Side-chain choices in a minibinder against a C-type lysozyme inhibitor domain

The target is a protein from Sphingomonadales that contains a C-type lysozyme inhibitor domain. The site of interest combines a short stretch of strand with neighbouring loops, where acidic side chains lie among aromatic rings and a proline. All structures here are computed, and each effect comes from comparing predicted interfaces rather than from measurement.

Target sequence: MRRALSATALLLLAACGQKTPEAPKTETPAAPPSLAKASRTVAYACEKDLPITAIYGTNAEGKPDVALIIRGDDFRLTPTDATPGTRFTTEYGLEPGYGLAWWEQPDGTVLLQQSLFKQINDPAAAETLRTCKEKTEPDGAAKK

Starting binder, 64 residues: NRALRILRAKYPSPDSRQPIGMLARIRRKGRGHEEFLRKISGMSEENKKEMERIVTEYFALEAQ

A model of the two together, with the target as the first chain:
């Protein structure tokens, strides 16, 4: 009736590549408040030392969109027809009377533009405020 | 800014963030109520109505 003396053999470690299944798990906060949807975040360096973060994804209707973070303000832009590349626009711009545009070029540069509301989807009417490039850690640069 | 805090509390929706953000950026440049309304008159009707309401409410709060 006493306790079972179940012998536990530790000979299971004989396999090549000791794959142990159990490790202590670091407790991560339950969840971030925002859902972690599949999106792509890109950091840009723009002329005159302006950092812009672009968060590319899809909106609730399944259409592509981008959120831009500029000096702590966020902007939500939606695609329009433009060639070459991909252009996003919004009426909620930086200045009264103007919308904002974000125009990706095939070479990887992006134009930050402003435009009058009525001309928001006409790239020829836009004023380019900044030219931007994706920030990458330069290979061979001094370490941070 | 008390008026902006009141507006943000009254309109907590993410959809309200764009118009209130635009208002805050532009008001910092000293633009008055009538100039605001004139400058946004070219927006789409849906966005114009929203901006007009928010701008009018802002200046009413600011006058208190």
């Amino acid at each position: 009736m006493r306790r079972a003396l179940s012998a536990t053999a530790l000979l299971l470690l004989a396999a090549c590549g000791q794959k142990t299944p159990e490790a202590p798990k670091t407790e991560t906060p339950a969840a971030p408040p925002s859902l972690a949807k599949a999106s792509r975040t890109v950091a840009y360096a723009c002329e005159k030392d302006l950092p812009i973060t672009a968060i590319y994804g899809t909106n609730a209707e399944g259409k592509p969109d981008v959120a831009l973070i500029i000096r702590g303000d966020d902007f939500r832009l939606t695609p329009t027809d433009a060639t070459p590349g991909t252009r996003f626009t919004t009426e909620y711009g930086l200045e009264p009377g103007y919308g904002l545009a974000w125009w990706e070029q095939p070479d990887g540069t992006v134009l930050l533009q402003q435009s009058l509301f009525k001309q928001i989807n006409d790239p020829a009417a836009a004023e380019t405020l900044r030219t931007c490039k994706e920030k990458t850690e330069p290979d061979g640069a001094a370490k941070k | 800014n008390r008026a902006l805090r009141i507006l943000r509390a009254k309109y907590p929706s993410p959809d309200s963030r764009q118009p209130i953000g635009m208002l805050a950026r532009i008001r910092r440049k000293g633009r008055g109520h009538e100039e605001f309304l004139r400058k946004i008159s070219g927006m789409s009707e849906e966005n114009k109505k929203e901006m007009e309401r928010i701008v009018t409410e802002y200046f009413a709060l600011e006058a208190q």

On the target, the strand runs from Asp73 to Arg76, and the loops supply Glu91 through Tyr98 along with Phe117 and Lys118. In the binder's second helix, Gln18, Pro19 and Met22 gather around target Tyr92, Arg25 lies against target Asp73 and Phe75, and Arg17 and Lys29 form salt bridges with target Asp74 and Glu95 respectively. Further along the binder, Met43, Ser44 and Asn47 all meet target Glu91. Each mutant is made from, and compared with, the best design so far, which we call the working design.

For the binder carrying Ile26Met, the predicted association with the target is favored over that of the starting design. This second-helix position rests on target Pro96 with either side chain. The differences appear nearby: binder Met22 and Phe36 now also reach Pro96, and binder Arg31 forms a salt bridge with target Glu95. Methionine is unbranched and flexible, which may let its neighbours settle against the target loop. Met26 enters the working design.

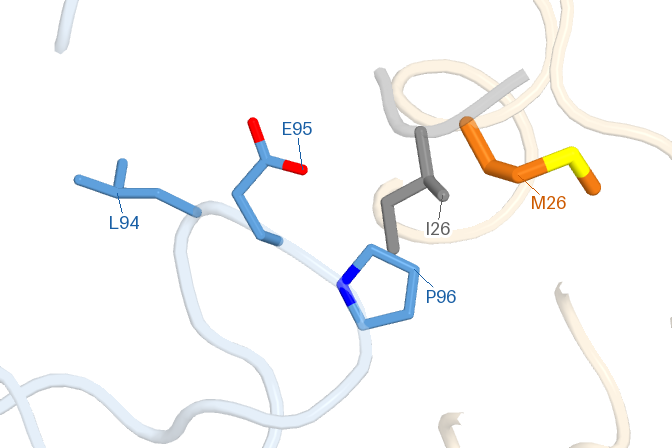
Ile26Met beside target Leu94, Glu95 and Pro96, with the old side chain in gray, the new one in orange and target residues in blue. Each close-up shows one of several predicted models, with close polar atoms joined by dashes; some don't hold up in repeat predictions, and the text doesn't count them.

When we try Gln18Ile, modelled binding drops sharply. In the second helix, Gln18 lies against target Phe75, Arg76 and Tyr92 and makes a hydrogen bond to the backbone of Arg76. With isoleucine, the binder cannot be placed reliably on the target. A hydrocarbon side chain cannot make that bond, so losing the amide is a likely cause, and Gln18 stays.

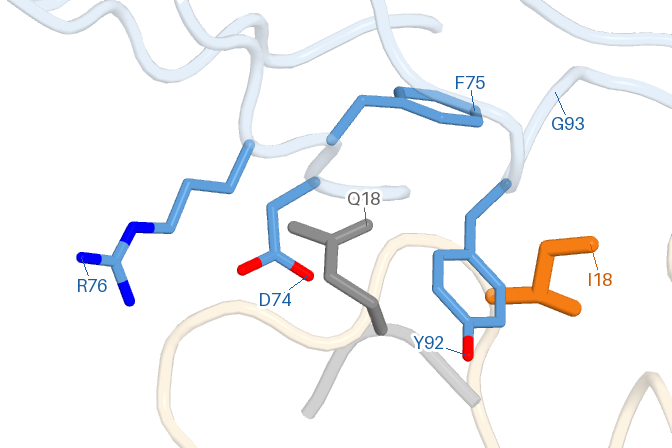
Gln18Ile laid onto the earlier design's pose, with target Phe75, Arg76 and Tyr92.

As far as binding the target goes, Met26Leu is predicted to be highly detrimental. Where methionine sits on target Pro96, leucine yields no dependable model of the complex. Both are hydrophobic and similar in size, which points to shape as the issue. Isoleucine and leucine are both branched and both fare worse than methionine, although the contacts do not explain why leucine costs so much. We keep Met26.

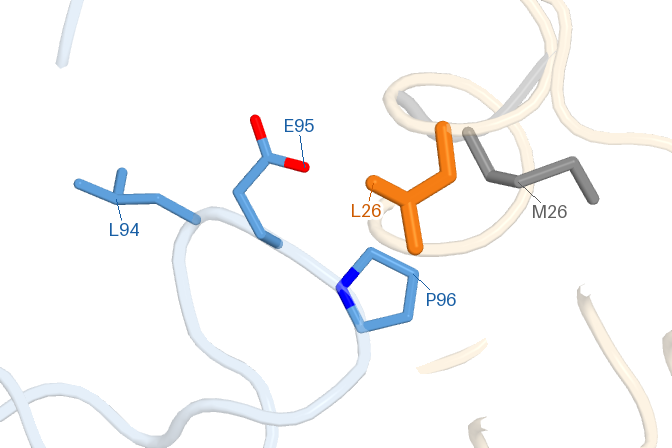
Met26Leu laid onto the earlier design's pose, near target Leu94, Glu95 and Pro96.

If the binder acquires Met51Lys, the complex is expected to be much less stable. Met51 extends from the fourth helix to the ring of target Tyr92, and the lysine mutant has no well-defined docking position. Lysine has a comparable reach but ends in a charge, which is probably costly to shield from water in this spot. Met51 is retained.

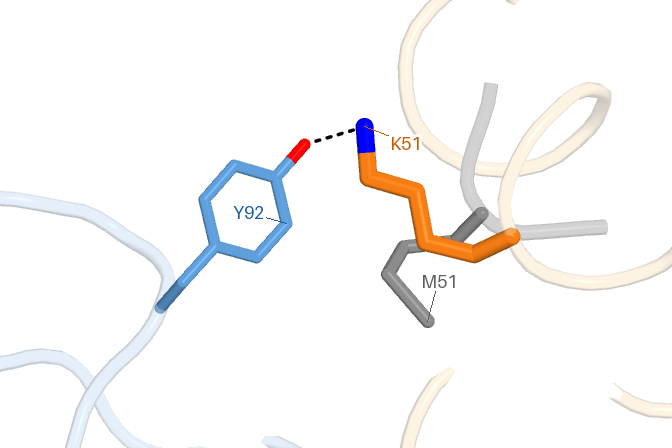
Met51Lys next to target Tyr92.

Versus the working design, the Pro19Ile mutant is predicted to be a far weaker binder. Pro19, early in the second helix, leans on target Tyr92, and with isoleucine the binding arrangement becomes uncertain. Proline fits well both near the start of a helix and against aromatic rings. Isoleucine branches right next to the backbone, and that bulk may be awkward here. The proline stays.

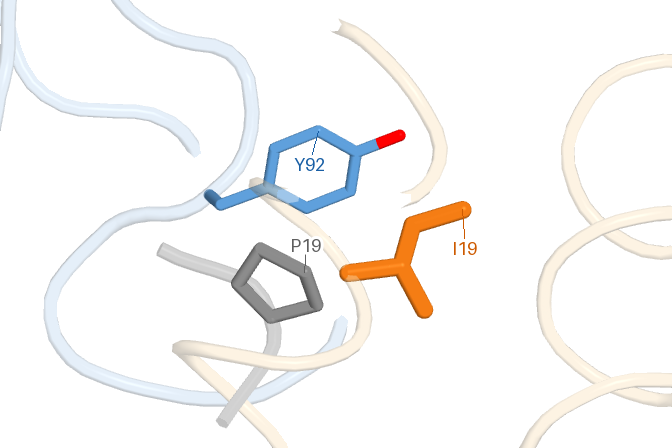
Pro19Ile next to target Tyr92.

With Glu50Ala, the computed association is favored over that of the working design. Glu50, in the fourth helix, has no consistent partner on the target, while alanine just grazes target Tyr92. Some contacts even disappear: binder Met22 leaves target Pro96, and target Glu95 loses its packing with binder Lys29 and its salt bridge with binder Arg31. The contacts therefore do not account for the gain, which may come from removing a negative charge near an acidic site. Ala50 joins Met26 in the working design.

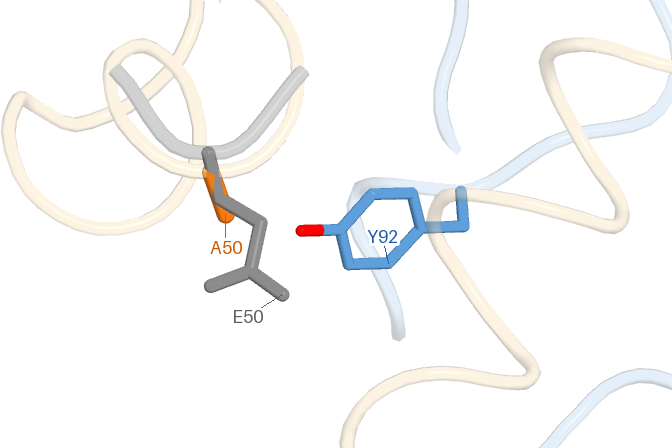
Glu50Ala near target Tyr92.

On trying Asn47Tyr, we see predicted binding fall steeply. Asn47, in the fourth helix, hydrogen bonds to target Glu91 and Tyr92 and also rests against the latter. The tyrosine mutant gives no trustworthy placement. Its large ring probably crowds this spot and carries its polar group too far out to replace the amide, so we keep the asparagine.

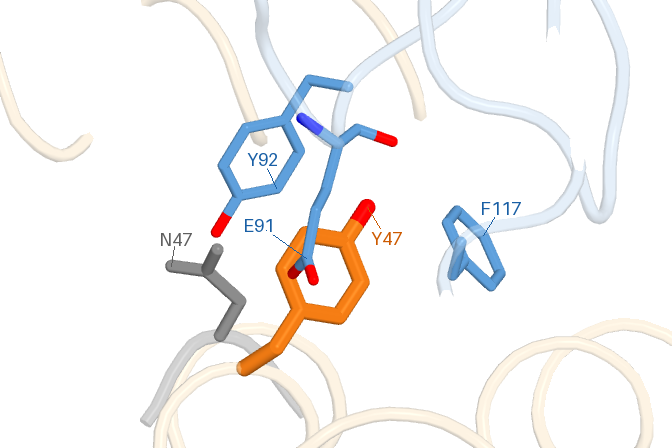
Asn47Tyr laid onto the earlier design's pose, with target Glu91, Tyr92 and Phe117.

For modelled binding, Asn47Trp is strongly detrimental. The asparagine that bonds to target Glu91 and Tyr92 gives way to a still larger side chain, and again no convincing complex emerges. This supports the inference that room is limited, and the mutation is dropped.

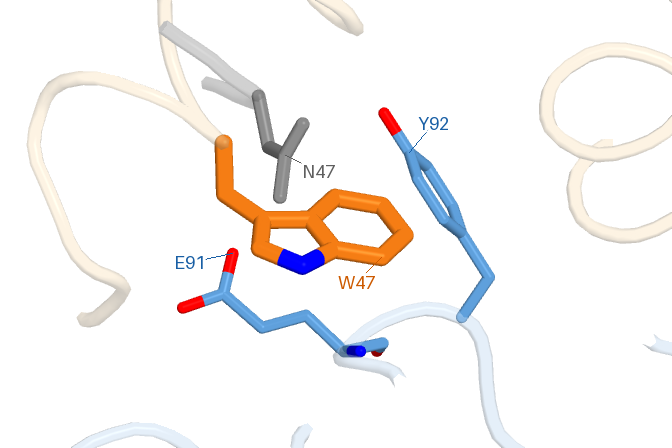
Asn47Trp laid onto the earlier design's pose, with target Glu91 and Tyr92.

Suppose the binder acquires Pro19Ile now that Ala50 is present: the predicted complex is much less stable. This time the contacts can be inspected, and isoleucine lies on target Tyr92 as proline does. The neighbouring binder Gln18, however, loses target Phe75 and gains a hydrogen bond to target Thr90, while binder Phe36 picks up target Pro96. A mutation can thus keep its own contact and still do harm, perhaps by displacing a neighbour. Pro19 remains.

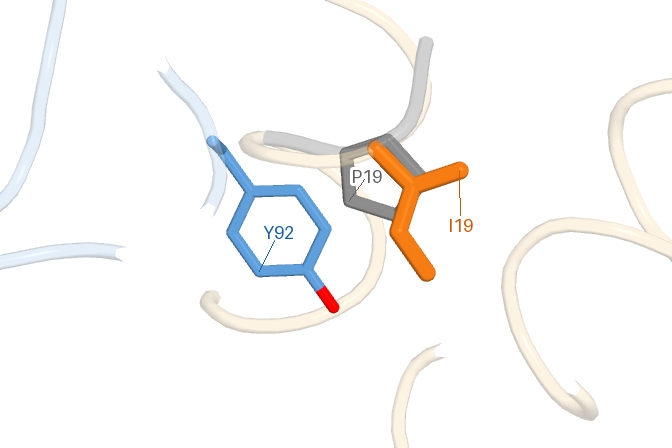
Pro19Ile shown with target Tyr92.

Compared with the working design, the Lys29Arg mutant is predicted to bind about equally well. Either side chain at this second-helix position forms the salt bridge with target Glu95. Arginine adds a hydrogen bond to the backbone of target Leu94 and contact with target Pro96, without a clear benefit. The shared positive charge may be what counts, and the working design keeps lysine.

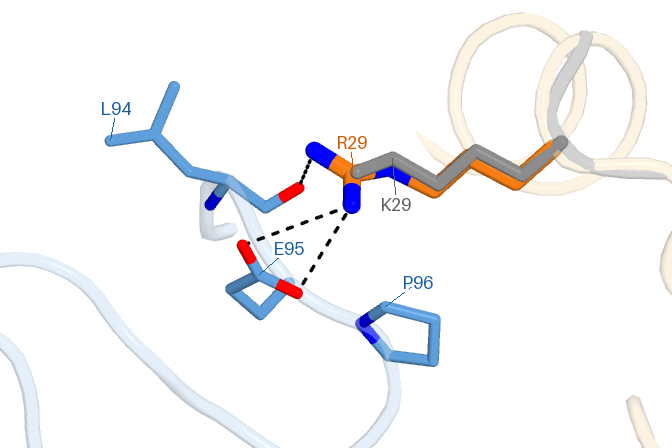
Lys29Arg beside target Leu94, Glu95 and Pro96.

For the binder carrying Gly42Val, the modelled association is strongly disfavored relative to the working design. Gly42 lies in a binder loop and only brushes target Phe117 and Lys118, while valine brushes target Gly97 and Phe117. Meanwhile binder Met22 trades target Phe117 for Pro96. Glycine allows backbone angles that valine resists, so the mutation may distort the loop that carries binder Met43 and Ser44. Gly42 is kept.

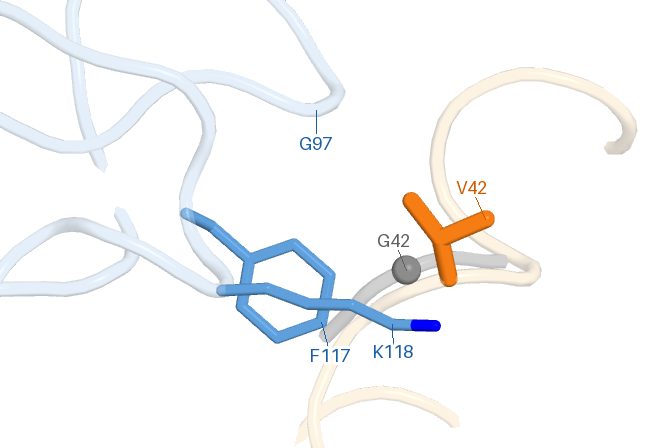
Gly42Val with target Gly97, Phe117 and Lys118.

When we try Asn47His, predicted binding holds roughly steady. Histidine preserves the hydrogen bond to target Glu91 and the packing against target Tyr92, though not the hydrogen bond to Tyr92. A ring is therefore acceptable here, apparently provided that it is small and can still bond to the glutamate. With no clear gain, Asn47 stays.

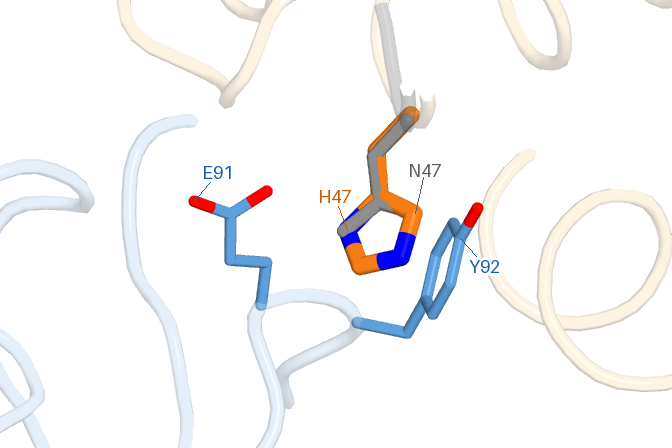
Asn47His with target Glu91 and Tyr92.

As far as computed binding goes, Arg31Leu is beneficial. Arg31 sits in the loop after the second helix and, in the working design, only skims target Pro96. Leucine makes fuller contact with that ring. Proline offers a nonpolar surface, and a compact hydrophobic side chain probably covers it better than a long charged one. The working design now carries Met26, Leu31 and Ala50.

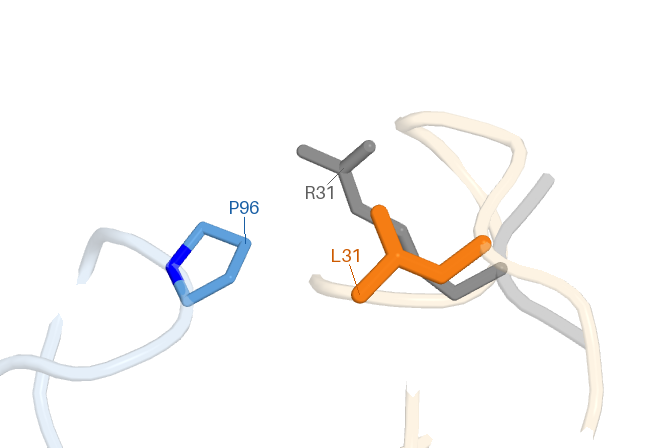
Arg31Leu next to target Pro96.

If the binder takes on His33Lys, the complex is expected to be about as stable as before. Neither residue at this third-helix position keeps up any contact with the target, which likely explains the indifference. Binder Met26 gains a contact with target Glu95, to no evident effect, and the mutation is not carried forward.

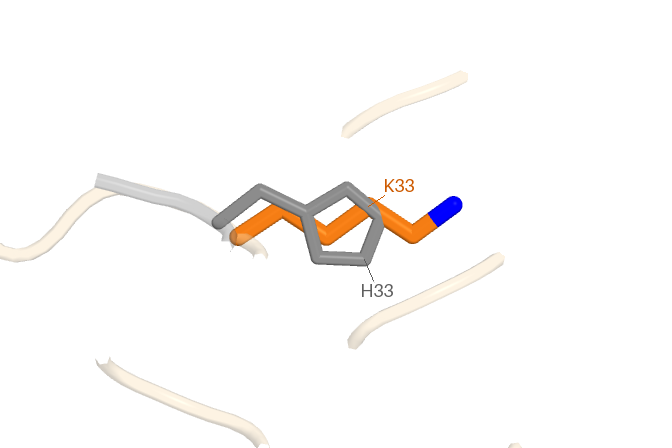
His33Lys, with no target residue close enough to be drawn.

Set against the working design, the Lys48Arg mutant is predicted to be a similarly good binder. Although it is next to Asn47 in the fourth helix, binder position 48 does not consistently engage the target with either side chain, and the charge is unchanged. Adjacent residues in a helix point in quite different directions, so their roles can differ greatly. Lys48 stays.

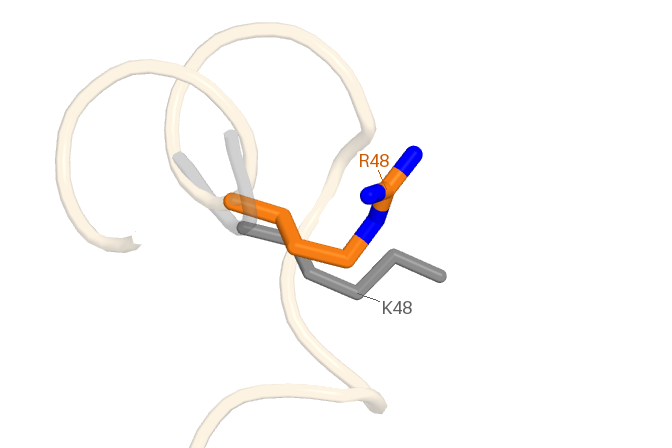
Lys48Arg, with no target residue near enough to show.

With Arg17Gln, the predicted association is about on par with that of the working design. Arg17, in the second helix, forms a salt bridge with target Asp74, whereas glutamine finds no lasting partner. Salt bridges exposed to water often contribute little, because the separate charges are already well solvated, and that may be the case here. We retain Arg17.

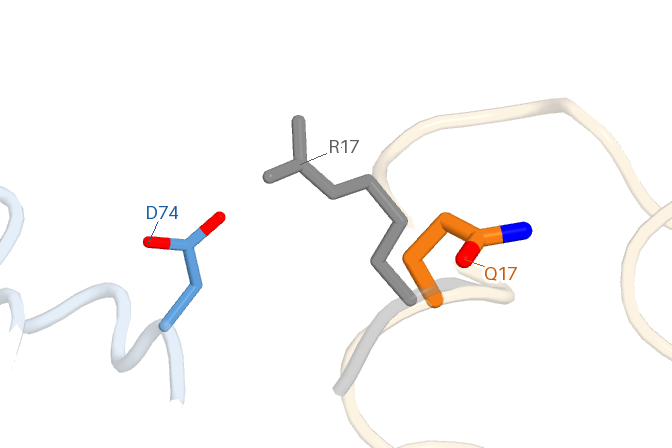
Arg17Gln near target Asp74.

Trying Asn47Thr leaves modelled binding essentially level. Threonine hydrogen bonds to target Glu91 and lies against both Glu91 and Tyr92, giving up asparagine's hydrogen bond to the tyrosine. Asparagine, histidine and threonine share a modest size and the bond to Glu91, which plausibly separates them from tyrosine and tryptophan. The working design is unchanged.

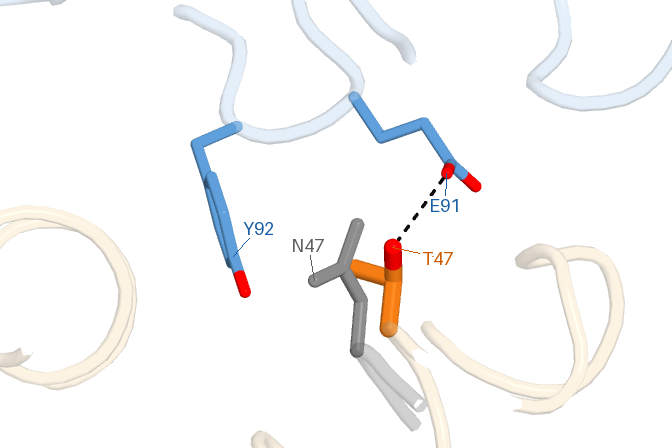
Asn47Thr with target Glu91 and Tyr92.

In terms of predicted binding, Pro19Arg is about neutral. Arginine rests on target Tyr92, as proline does, so the proline ring itself is not required. Arginine is large but slender near the backbone, which fits the idea that isoleucine's early branch causes its trouble. Pro19 is kept.

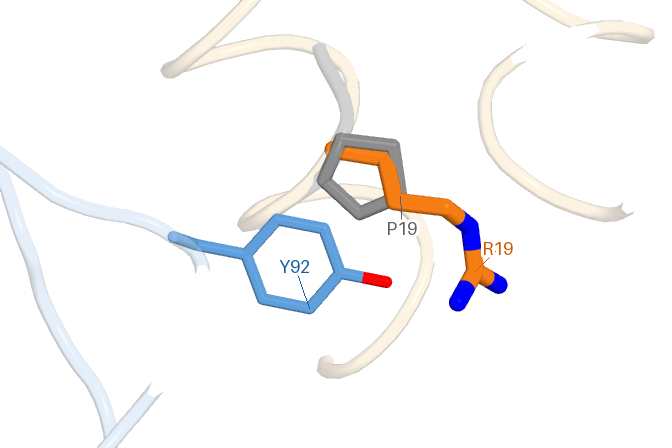
Pro19Arg next to target Tyr92.

Should the binder acquire Arg25Asn, the complex is expected to be far less stable. From the second helix, Arg25 stretches along target Asp73 and Phe75 and hydrogen bonds to the backbone of target Gly93. Asparagine bonds instead to the backbone of target Leu94 and loses the strand contacts, and binder Gln18 also comes away from Phe75. The shorter, uncharged side chain probably cannot span strand and loop, so Arg25 remains.

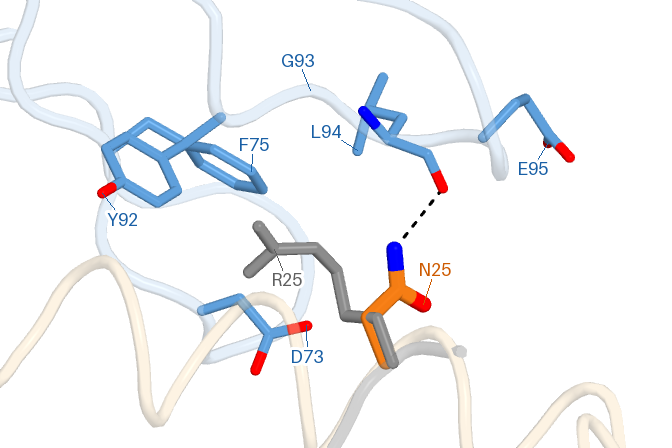
Arg25Asn among target Asp73, Phe75, Gly93 and Leu94.

The best design overall combines Ile26Met, Arg31Leu and Glu50Ala. It is predicted to bind far better than the starting design, and its interface is modelled with confidence.

Final binder: NRALRILRAKYPSPDSRQPIGMLARMRRKGLGHEEFLRKISGMSEENKKAMERIVTEYFALEAQ

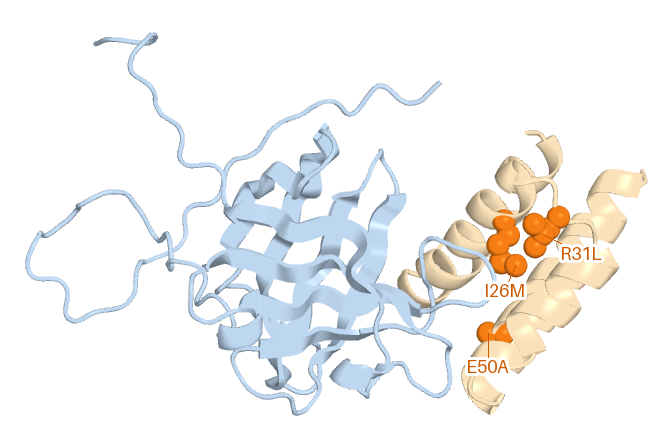
The whole final complex, with the target in pale blue, the binder in pale orange and the side chains that differ from the start as orange spheres.

The predictions favor a binder that covers target Tyr92 and Pro96 with well-fitted, largely nonpolar side chains. Around Tyr92 these are binder Pro19, Met22, Met43 and Met51, with arginine acceptable at position 19 and alanine preferred to glutamate at 50. Over Pro96, the preference is for flexible methionine at binder position 26 and leucine at 31.

Among polar binder residues, the predictions favor Gln18 and Arg25, each of which combines packing on the target strand with a hydrogen bond to target backbone, and a modestly sized side chain at 47 that can bond to target Glu91. Lysine or arginine at binder position 29 serves for target Glu95, while binder positions 17, 33 and 48 tolerate the polar replacements tried. The choices to avoid in the binder, by these predictions, are isoleucine at 18 or 19, shortening Arg25 to asparagine, leucine at 26, valine in place of the loop glycine at 42, a large aromatic at 47, and charged lysine at 51.